Q: A tryptophan sits just before the active-site cysteines of bacterial thioredoxin, our target, and a 71-residue minibinder is modelled against it.

Target sequence: MIIELTKENFDREVLDARIPAMVDFWAAWCGPCRMIMSIIDELSVEYEGRVKIGKLNVDENRDIAIKYEIMSIPTLKFFKEGKVVDEIVGLVSKDVLKKKLEGMIGV

Starting binder: GKLSREEKIEMLKEMKRVYKEYLRKEKDPEQRKAIKRYPRKMRKKGLKNWNNSEAFRQLFRFFMRLLLNPQ

Predicted structure:
């Protein structure tokens, strides 16, 4: 459901995606990351087929974290047509996330 | 704990040293371009969090984890 993103599959799963994507940048030592993970797990079911939802461990994929200028975690990056179109830094409610996902889908 | 002004300045100096060492070793043009955008952002965020020791410490630790230990 949630895609585990790595340097090996990031381009294919996110940049080459035909539908929008949301990427959760996290690490095991990050307490708040667990709170947002439960929210994005729910959203991954609700938006299956309409938004690709993935997670990227910054300790294991530092080059990608640097490429997307991650300055803290959790950070969510929103992709459309291979480009970042929005980001949220820190904790956020499920309602705020749904609003951003609906905006990306376009209706 | 709370950070003194001197401690914060030393942390910024160490971040600069680590950044320069990373940039000296990194040969991939795209990766070099990406990391070159960090100093301005780090300075901005450090200044905004100057009076919040926990936020400043977390910024420092995240930056150091990102660049010092490549594994």
């Amino acid at each position: 459901m949630i895609i585990e993103l790595t340097k090996e599959n990031f381009d294919r799963e996110v940049l080459d995606a035909r539908i929008p994507a949301m990427v959760d940048f996290w690490a095991a030592w990050c307490g708040p990351c667990r709170m947002i993970m439960s929210i994005i797990d729910e959203l991954s079911v609700e938006y299956e087929g309409r938004v690709k939802i993935g997670k990227l461990n910054v300790d294991e994929n530092r080059d990608i974290a640097i490429k997307y200028e991650i300055m803290s975690i959790p950070t969510l990056k929103f992709f459309k047509e291979g480009k970042v179109v929005d980001e949220i830094v820190g904790l956020v409610s499920k309602d705020v996330l749904k609003k951003k996902l609906e905006g990306m889908i376009g209706v | 704990g709370k950070l003194s002004r001197e401690e914060k300045i030393e942390m910024l100096k160490e971040m600069k040293r680590v950044y320069k060492e990373y940039l000296r070793k990194e040969k991939d043009p795209e990766q070099r371009k990406a990391i070159k955008r960090y100093p301005r952002k780090m300075r901005k965020k450090g200044l905004k969090n100057w009076n919040n020791s926990e936020a400043f410490r977390q910024l420092f630790r995240f930056f150091m984890r990102l660049l010092l230990n490549p594994q």

How should I read the results?

A: Every structure and binding effect here is computed, not measured. Each step edits the template, the best design so far, and is compared with it.

Q: Do Ile35Gln, Arg37Glu and Phe62Ile together make this a weaker binder?

A: Yes, far weaker in the prediction, with no reliable pose. In the template, Ile35 rests on target Ile66, Arg37 forms a salt bridge with target Glu69, and Phe62 covers target Trp29 and the loop from Ile70 to Ile73. With all three changed, none can be singled out.

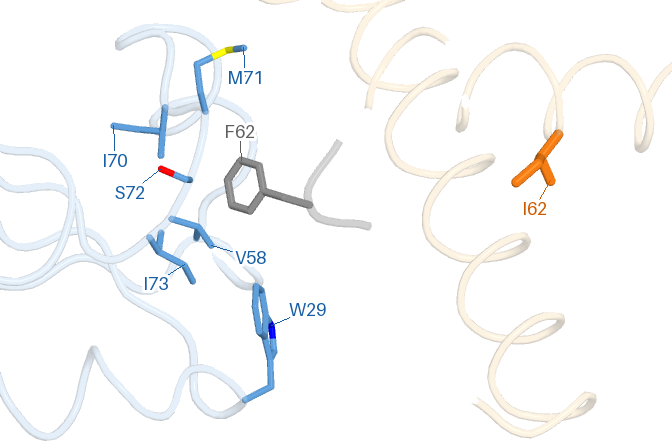
Phe62Ile, overlaid on the template's pose, near target Trp29 and Ile70 to Ile73, with the old side chain gray, the new orange and the target blue. Each close-up shows one of several predicted models, with close polar atoms joined by dashes; the description keeps to bonds found in a majority of the models.

Q: Does Gln31Asn weaken the interaction?

A: Yes, the predicted interaction weakens sharply, leaving no trustworthy pose. Gln31, in the second helix, lies against target Asp63 and hydrogen-bonds to its backbone. Asparagine is one carbon shorter and may not reach.

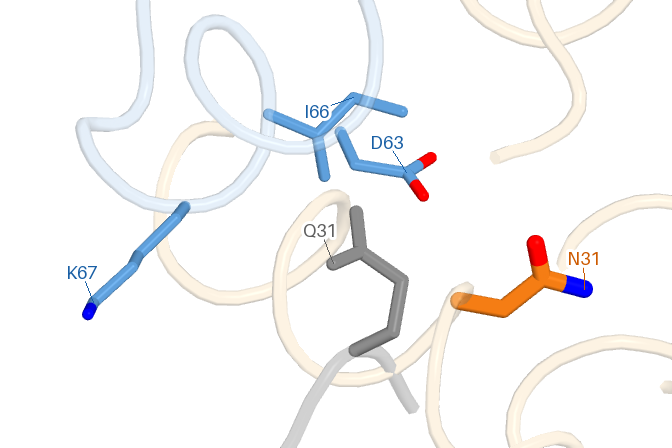
Gln31Asn, overlaid on the template's pose, near target Asp63, Ile66 and Lys67.

Q: Is Phe62Leu affinity-enhancing, affinity-reducing or neutral?

A: Affinity-enhancing, as modelled, and it becomes the template. Leucine, in the third helix, keeps target Trp29 and Ile70 to Ser72, though not Ile73. Binder Gln58 and Arg61 now meet Trp29, and Gln58 hydrogen-bonds to the Ile73 backbone. The smaller side chain perhaps lets the helix settle closer.

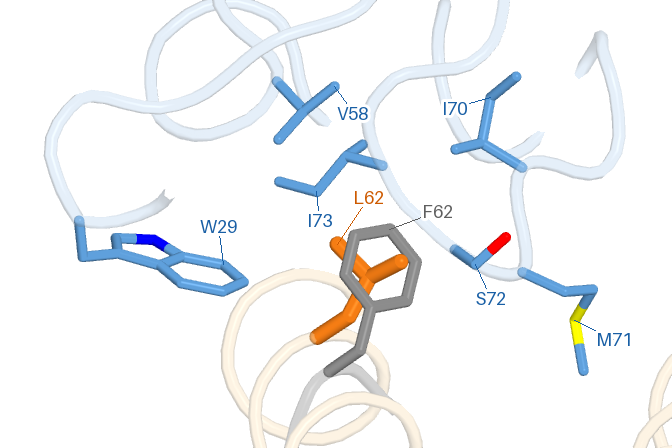
Phe62Leu beside target Trp29 and Ile70 to Ile73.

Q: Is binding enhanced by Gln31Trp?

A: No, predicted binding is greatly diminished, and the pose is uncertain. The rigid indole is probably too bulky for glutamine's place against target Asp63.

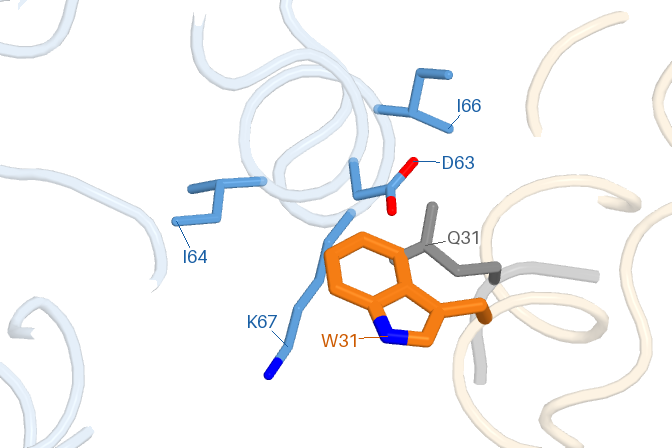
Gln31Trp near target Asp63, Ile66 and Lys67.

Q: Do Gln31Met, Met42Phe and Pro70Ala make it a weaker binder?

A: Yes, it is predicted to be weaker. Met31 loses the hydrogen bond but touches target Asp63 and Ile66. Phe42 meets target Met71 as methionine does, and position 70 still only grazes target Arg62. Binder Leu66 loses target Ala65. The cost cannot be assigned to one edit.

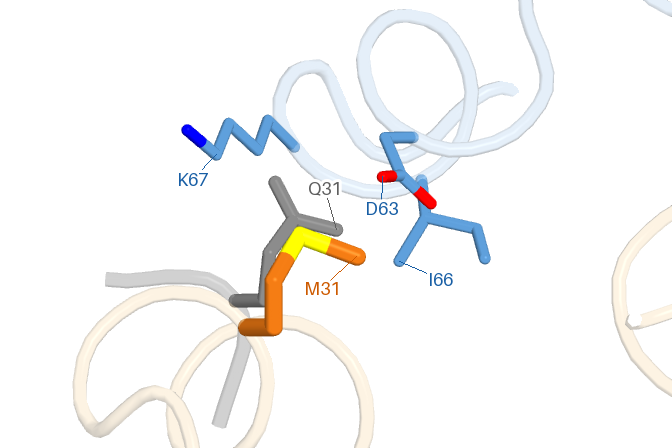
Gln31Met beside target Asp63, Ile66 and Lys67.

Q: Does Gln31Met alone weaken the interaction?

A: No, the modelled interaction is essentially unaffected, and the template stays. Added contact with target Ile66, and binder Glu26 no longer sitting near the like-charged target Asp63, may offset the lost hydrogen bond. This points to Met42Phe or Pro70Ala in the previous step's loss.

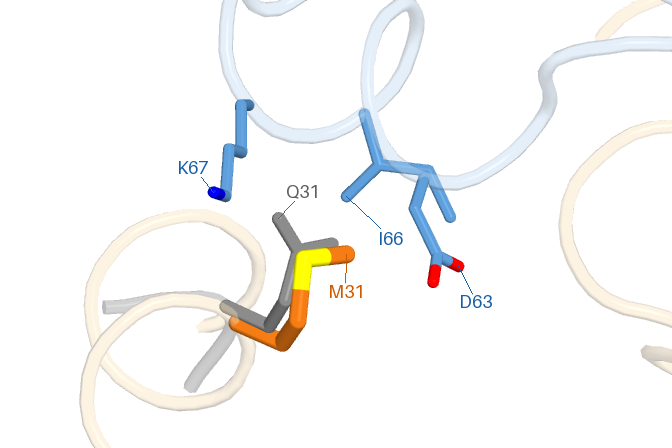
Gln31Met alone, with target Asp63, Ile66 and Lys67.

Q: How would you classify Leu59Met?

A: As affinity-enhancing in the prediction, so it joins the template. Both side chains only brush target Met71, so direct contact does not explain the gain. Binder Lys45 gains a hydrogen bond to target Ser72, suggesting a small shift in how the helices sit.

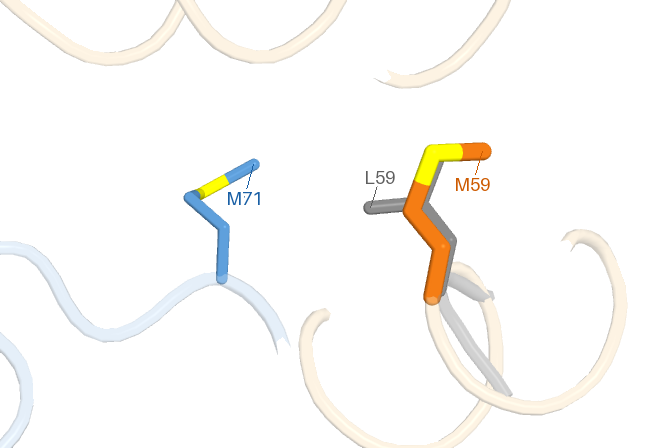
Leu59Met near target Met71.

Q: Is binding enhanced by Arg37Glu?

A: No, computed binding is diminished. The salt bridge with target Glu69 gives way to two neighbouring negative charges, which presumably repel. Binder Leu68 also loses a backbone hydrogen bond to target Arg62.

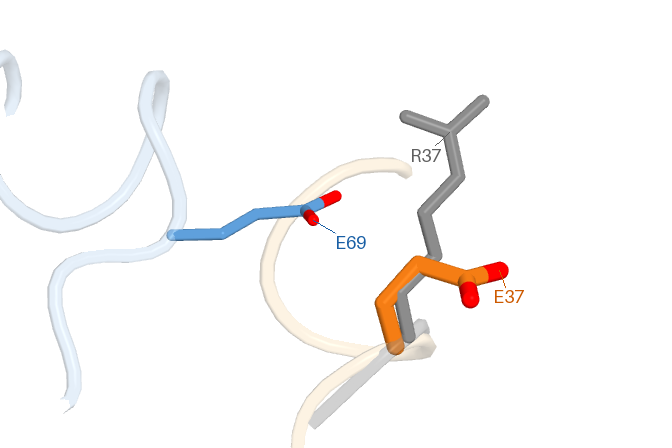
Arg37Glu beside target Glu69.

Q: Does Leu62Gln make it a weaker binder?

A: Yes, much weaker by prediction, with no dependable pose. Leucine fills a largely hydrophobic patch formed by target Trp29 and Ile70 to Ile73. An amide there would probably give up water without finding good partners.

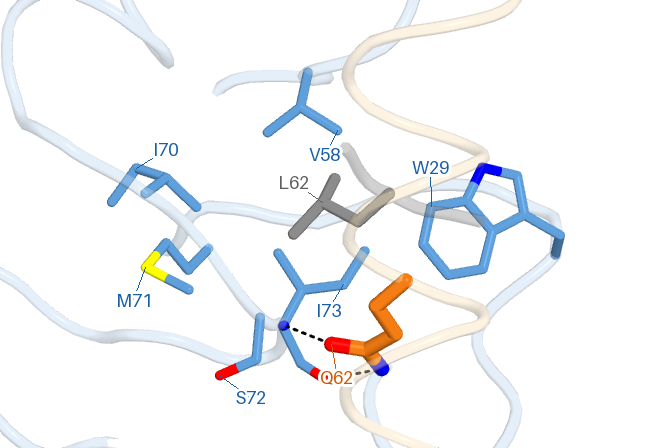
Leu62Gln near target Trp29 and Ile70 to Ile73.

Q: Does Tyr22Arg weaken the interaction?

A: No, the predicted interaction is about the same. This first-helix position trades packing against target Ile66 for a salt bridge with target Asp63, while binder Ile35 also leaves Ile66. Gain and loss seem to cancel, and the template is unchanged.

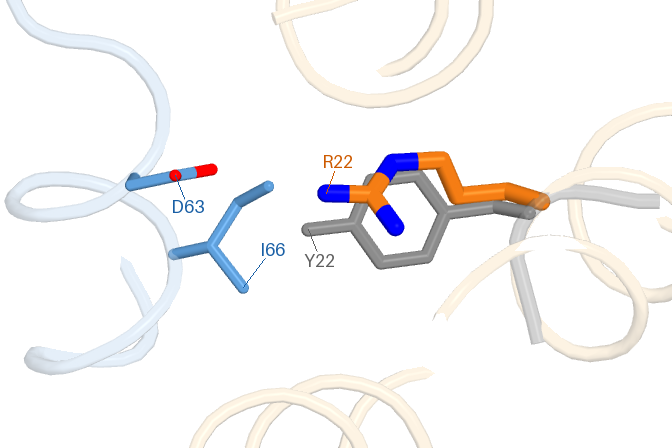
Tyr22Arg with target Asp63 and Ile66.

Q: How do Lys45Arg, Gln58Val and Leu62Val classify together?

A: Neutral, as computed, so they are not kept. Position 45 swaps its hydrogen bond to target Ser72 for contact with target Val89. Val58 loses the bond to the target's Ile73 backbone, and Val62 retains the patch except Ile70. A smaller hydrophobic residue is thus tolerated at 62, at least in this company.

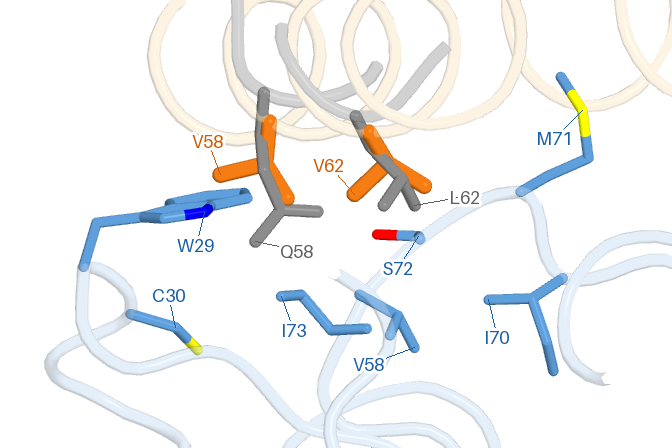
Leu62Val and Gln58Val near target Trp29 and Ile70 to Ile73.

Q: Is binding enhanced by Gln58Arg, Met59Leu and Asn69Arg?

A: No, it is predicted to diminish. Arg58 lets go of target Trp29 and Ile73, and with leucine back at 59, binder Lys45 loses target Ser72. Arg69, in the binder's tail, pairs with target Asp63 but puts positive charge beside target Arg62. Any of these could contribute.

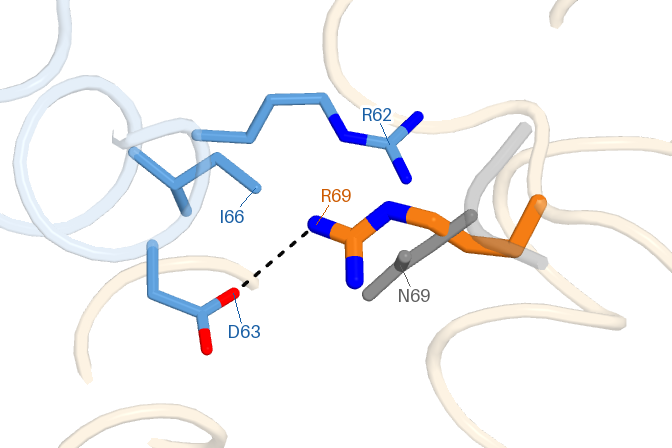
Asn69Arg with target Arg62, Asp63 and Ile66.

Q: Do Gln31Arg, Arg61Met and Leu62Asn make it a weaker binder?

A: Yes, far weaker in the model, with no credible pose. The edits replace one contact with target Asp63 and two with target Trp29. Polar Asn62 is a suspect, given Leu62Gln, but it is not isolated.

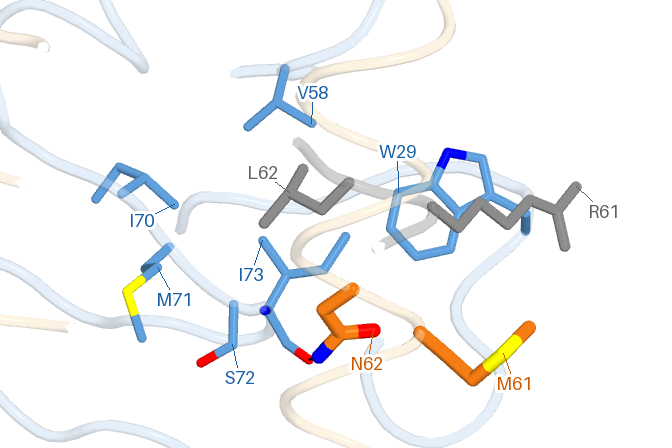
Leu62Asn and Arg61Met near target Trp29 and Ile70 to Ile73.

Q: Does Ile35Phe weaken the interaction?

A: Yes, the predicted weakening is large. Isoleucine rests on target Ile66, whereas phenylalanine hardly reaches it. Binder Ala34 loses target Ile66 and Lys67, and binder Arg37 loses its packing against target Glu69. The ring may push the second helix away.

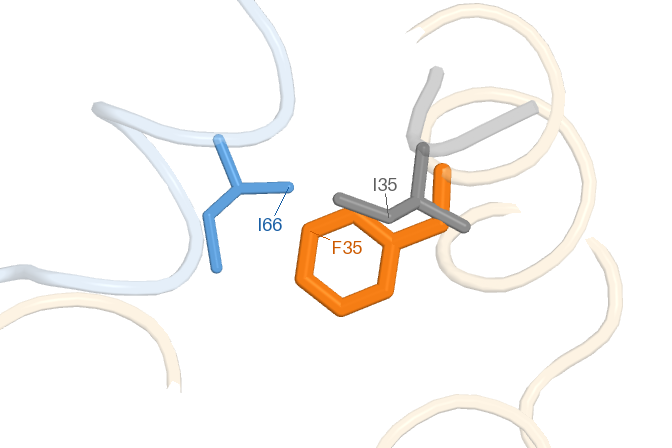
Ile35Phe near target Ile66.

Q: How would you classify Tyr22Arg, Gln31Met and Lys48Glu together?

A: Affinity-enhancing, by prediction, and all three enter the template. Arg22 pairs with target Asp63, while Met31 touches Asp63 and Ile66, perhaps replacing the packing that Tyr22 and Ile35 give up. Binder Lys45 and Met59 now lie against target Met71. Position 48 has no lasting target contact before or after. The first two edits are neutral separately, so the gain may come from their pairing, from Glu48, or both.

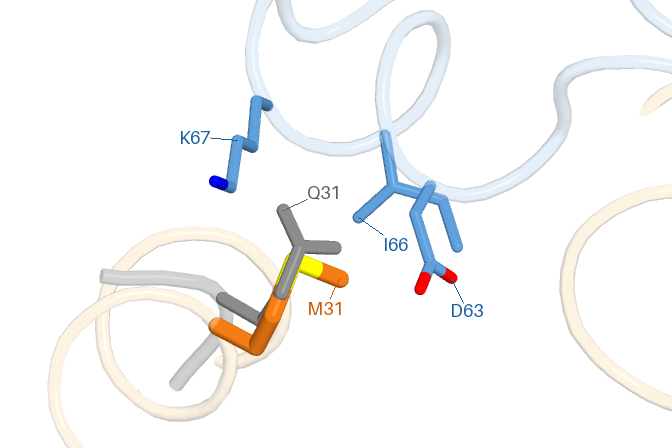
Gln31Met beside target Asp63, Ile66 and Lys67.

Q: Is binding enhanced by Met42Phe, Asn69His and Pro70Ala?

A: No, modelled binding is diminished. His69 keeps the backbone hydrogen bond to target Arg62, which position 70 still only skims. Phe42 presses on target Met71, but binder Lys45 and Met59 lose it, and binder Ala34 loses target Ile66. The ring may crowd its neighbours, though Met42Phe never appears without Pro70Ala.

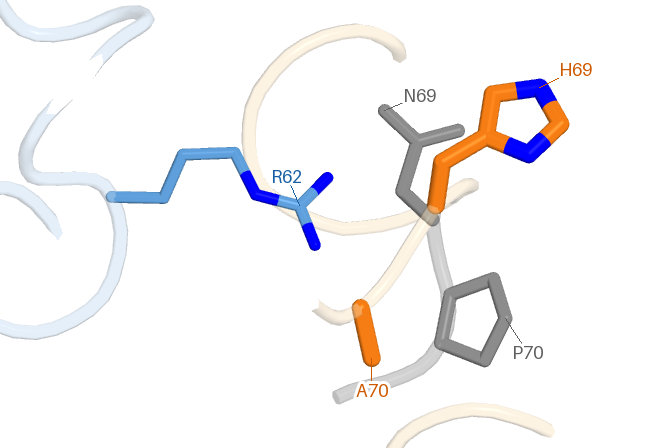
Asn69His and Pro70Ala near target Arg62.

Q: Do Met59Lys, Leu62Ile and Arg65Tyr make it a weaker binder?

A: Yes, much weaker as predicted, with no convincing pose. They put charge where Met59 meets target Met71, reshape the residue on the Trp29 patch, and remove Arg65's salt bridge with target Asp59. Their separate shares are unknown.

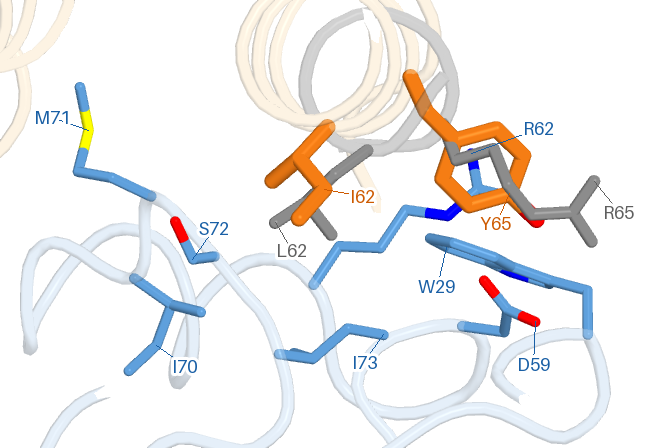
Leu62Ile and Arg65Tyr near target Trp29, Asp59 and Ile70 to Ile73.

Q: Which design is best overall?

A: The template carrying Tyr22Arg, Gln31Met, Lys48Glu, Leu59Met and Phe62Leu. It has a confidently modelled interface and is predicted to bind far better than the start.

Final binder: GKLSREEKIEMLKEMKRVYKERLRKEKDPEMRKAIKRYPRKMRKKGLENWNNSEAFRQMFRLFMRLLLNPQ

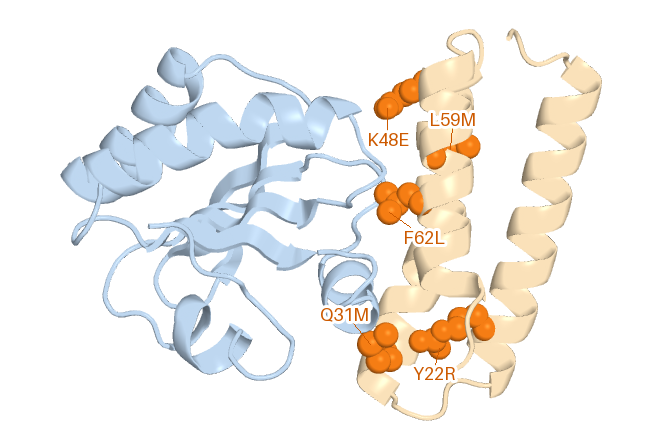
The final complex, with the target pale blue, the binder pale orange and the changed side chains as orange spheres.

Q: What does this target want from a binder?

A: The predictions favor hydrophobic cover for target Trp29 and the Ile70 to Ile73 loop, with leucine at binder position 62 and methionine at 59. Binder Gln58, Arg61 and Arg65 flank Trp29, while Tyr38 spans target Ile66, Glu69 and Met71 and hydrogen-bonds to the Ile70 backbone. Target Ile66 also takes binder Met31, Ala34, Leu66 and Leu67. Position 31 suits a slender side chain about as long as glutamine or methionine.

Around these, positive binder residues meet the target's acids: Arg22 with Asp63, Arg37 and Lys41 with Glu69, and Arg65 with Asp59. The predictions disfavor a polar residue at binder position 62, an acid at 37, phenylalanine at 35, and asparagine or tryptophan at 31. Ile62 and the pairing of Phe42 with Ala70 also fare poorly, though only ever alongside other edits.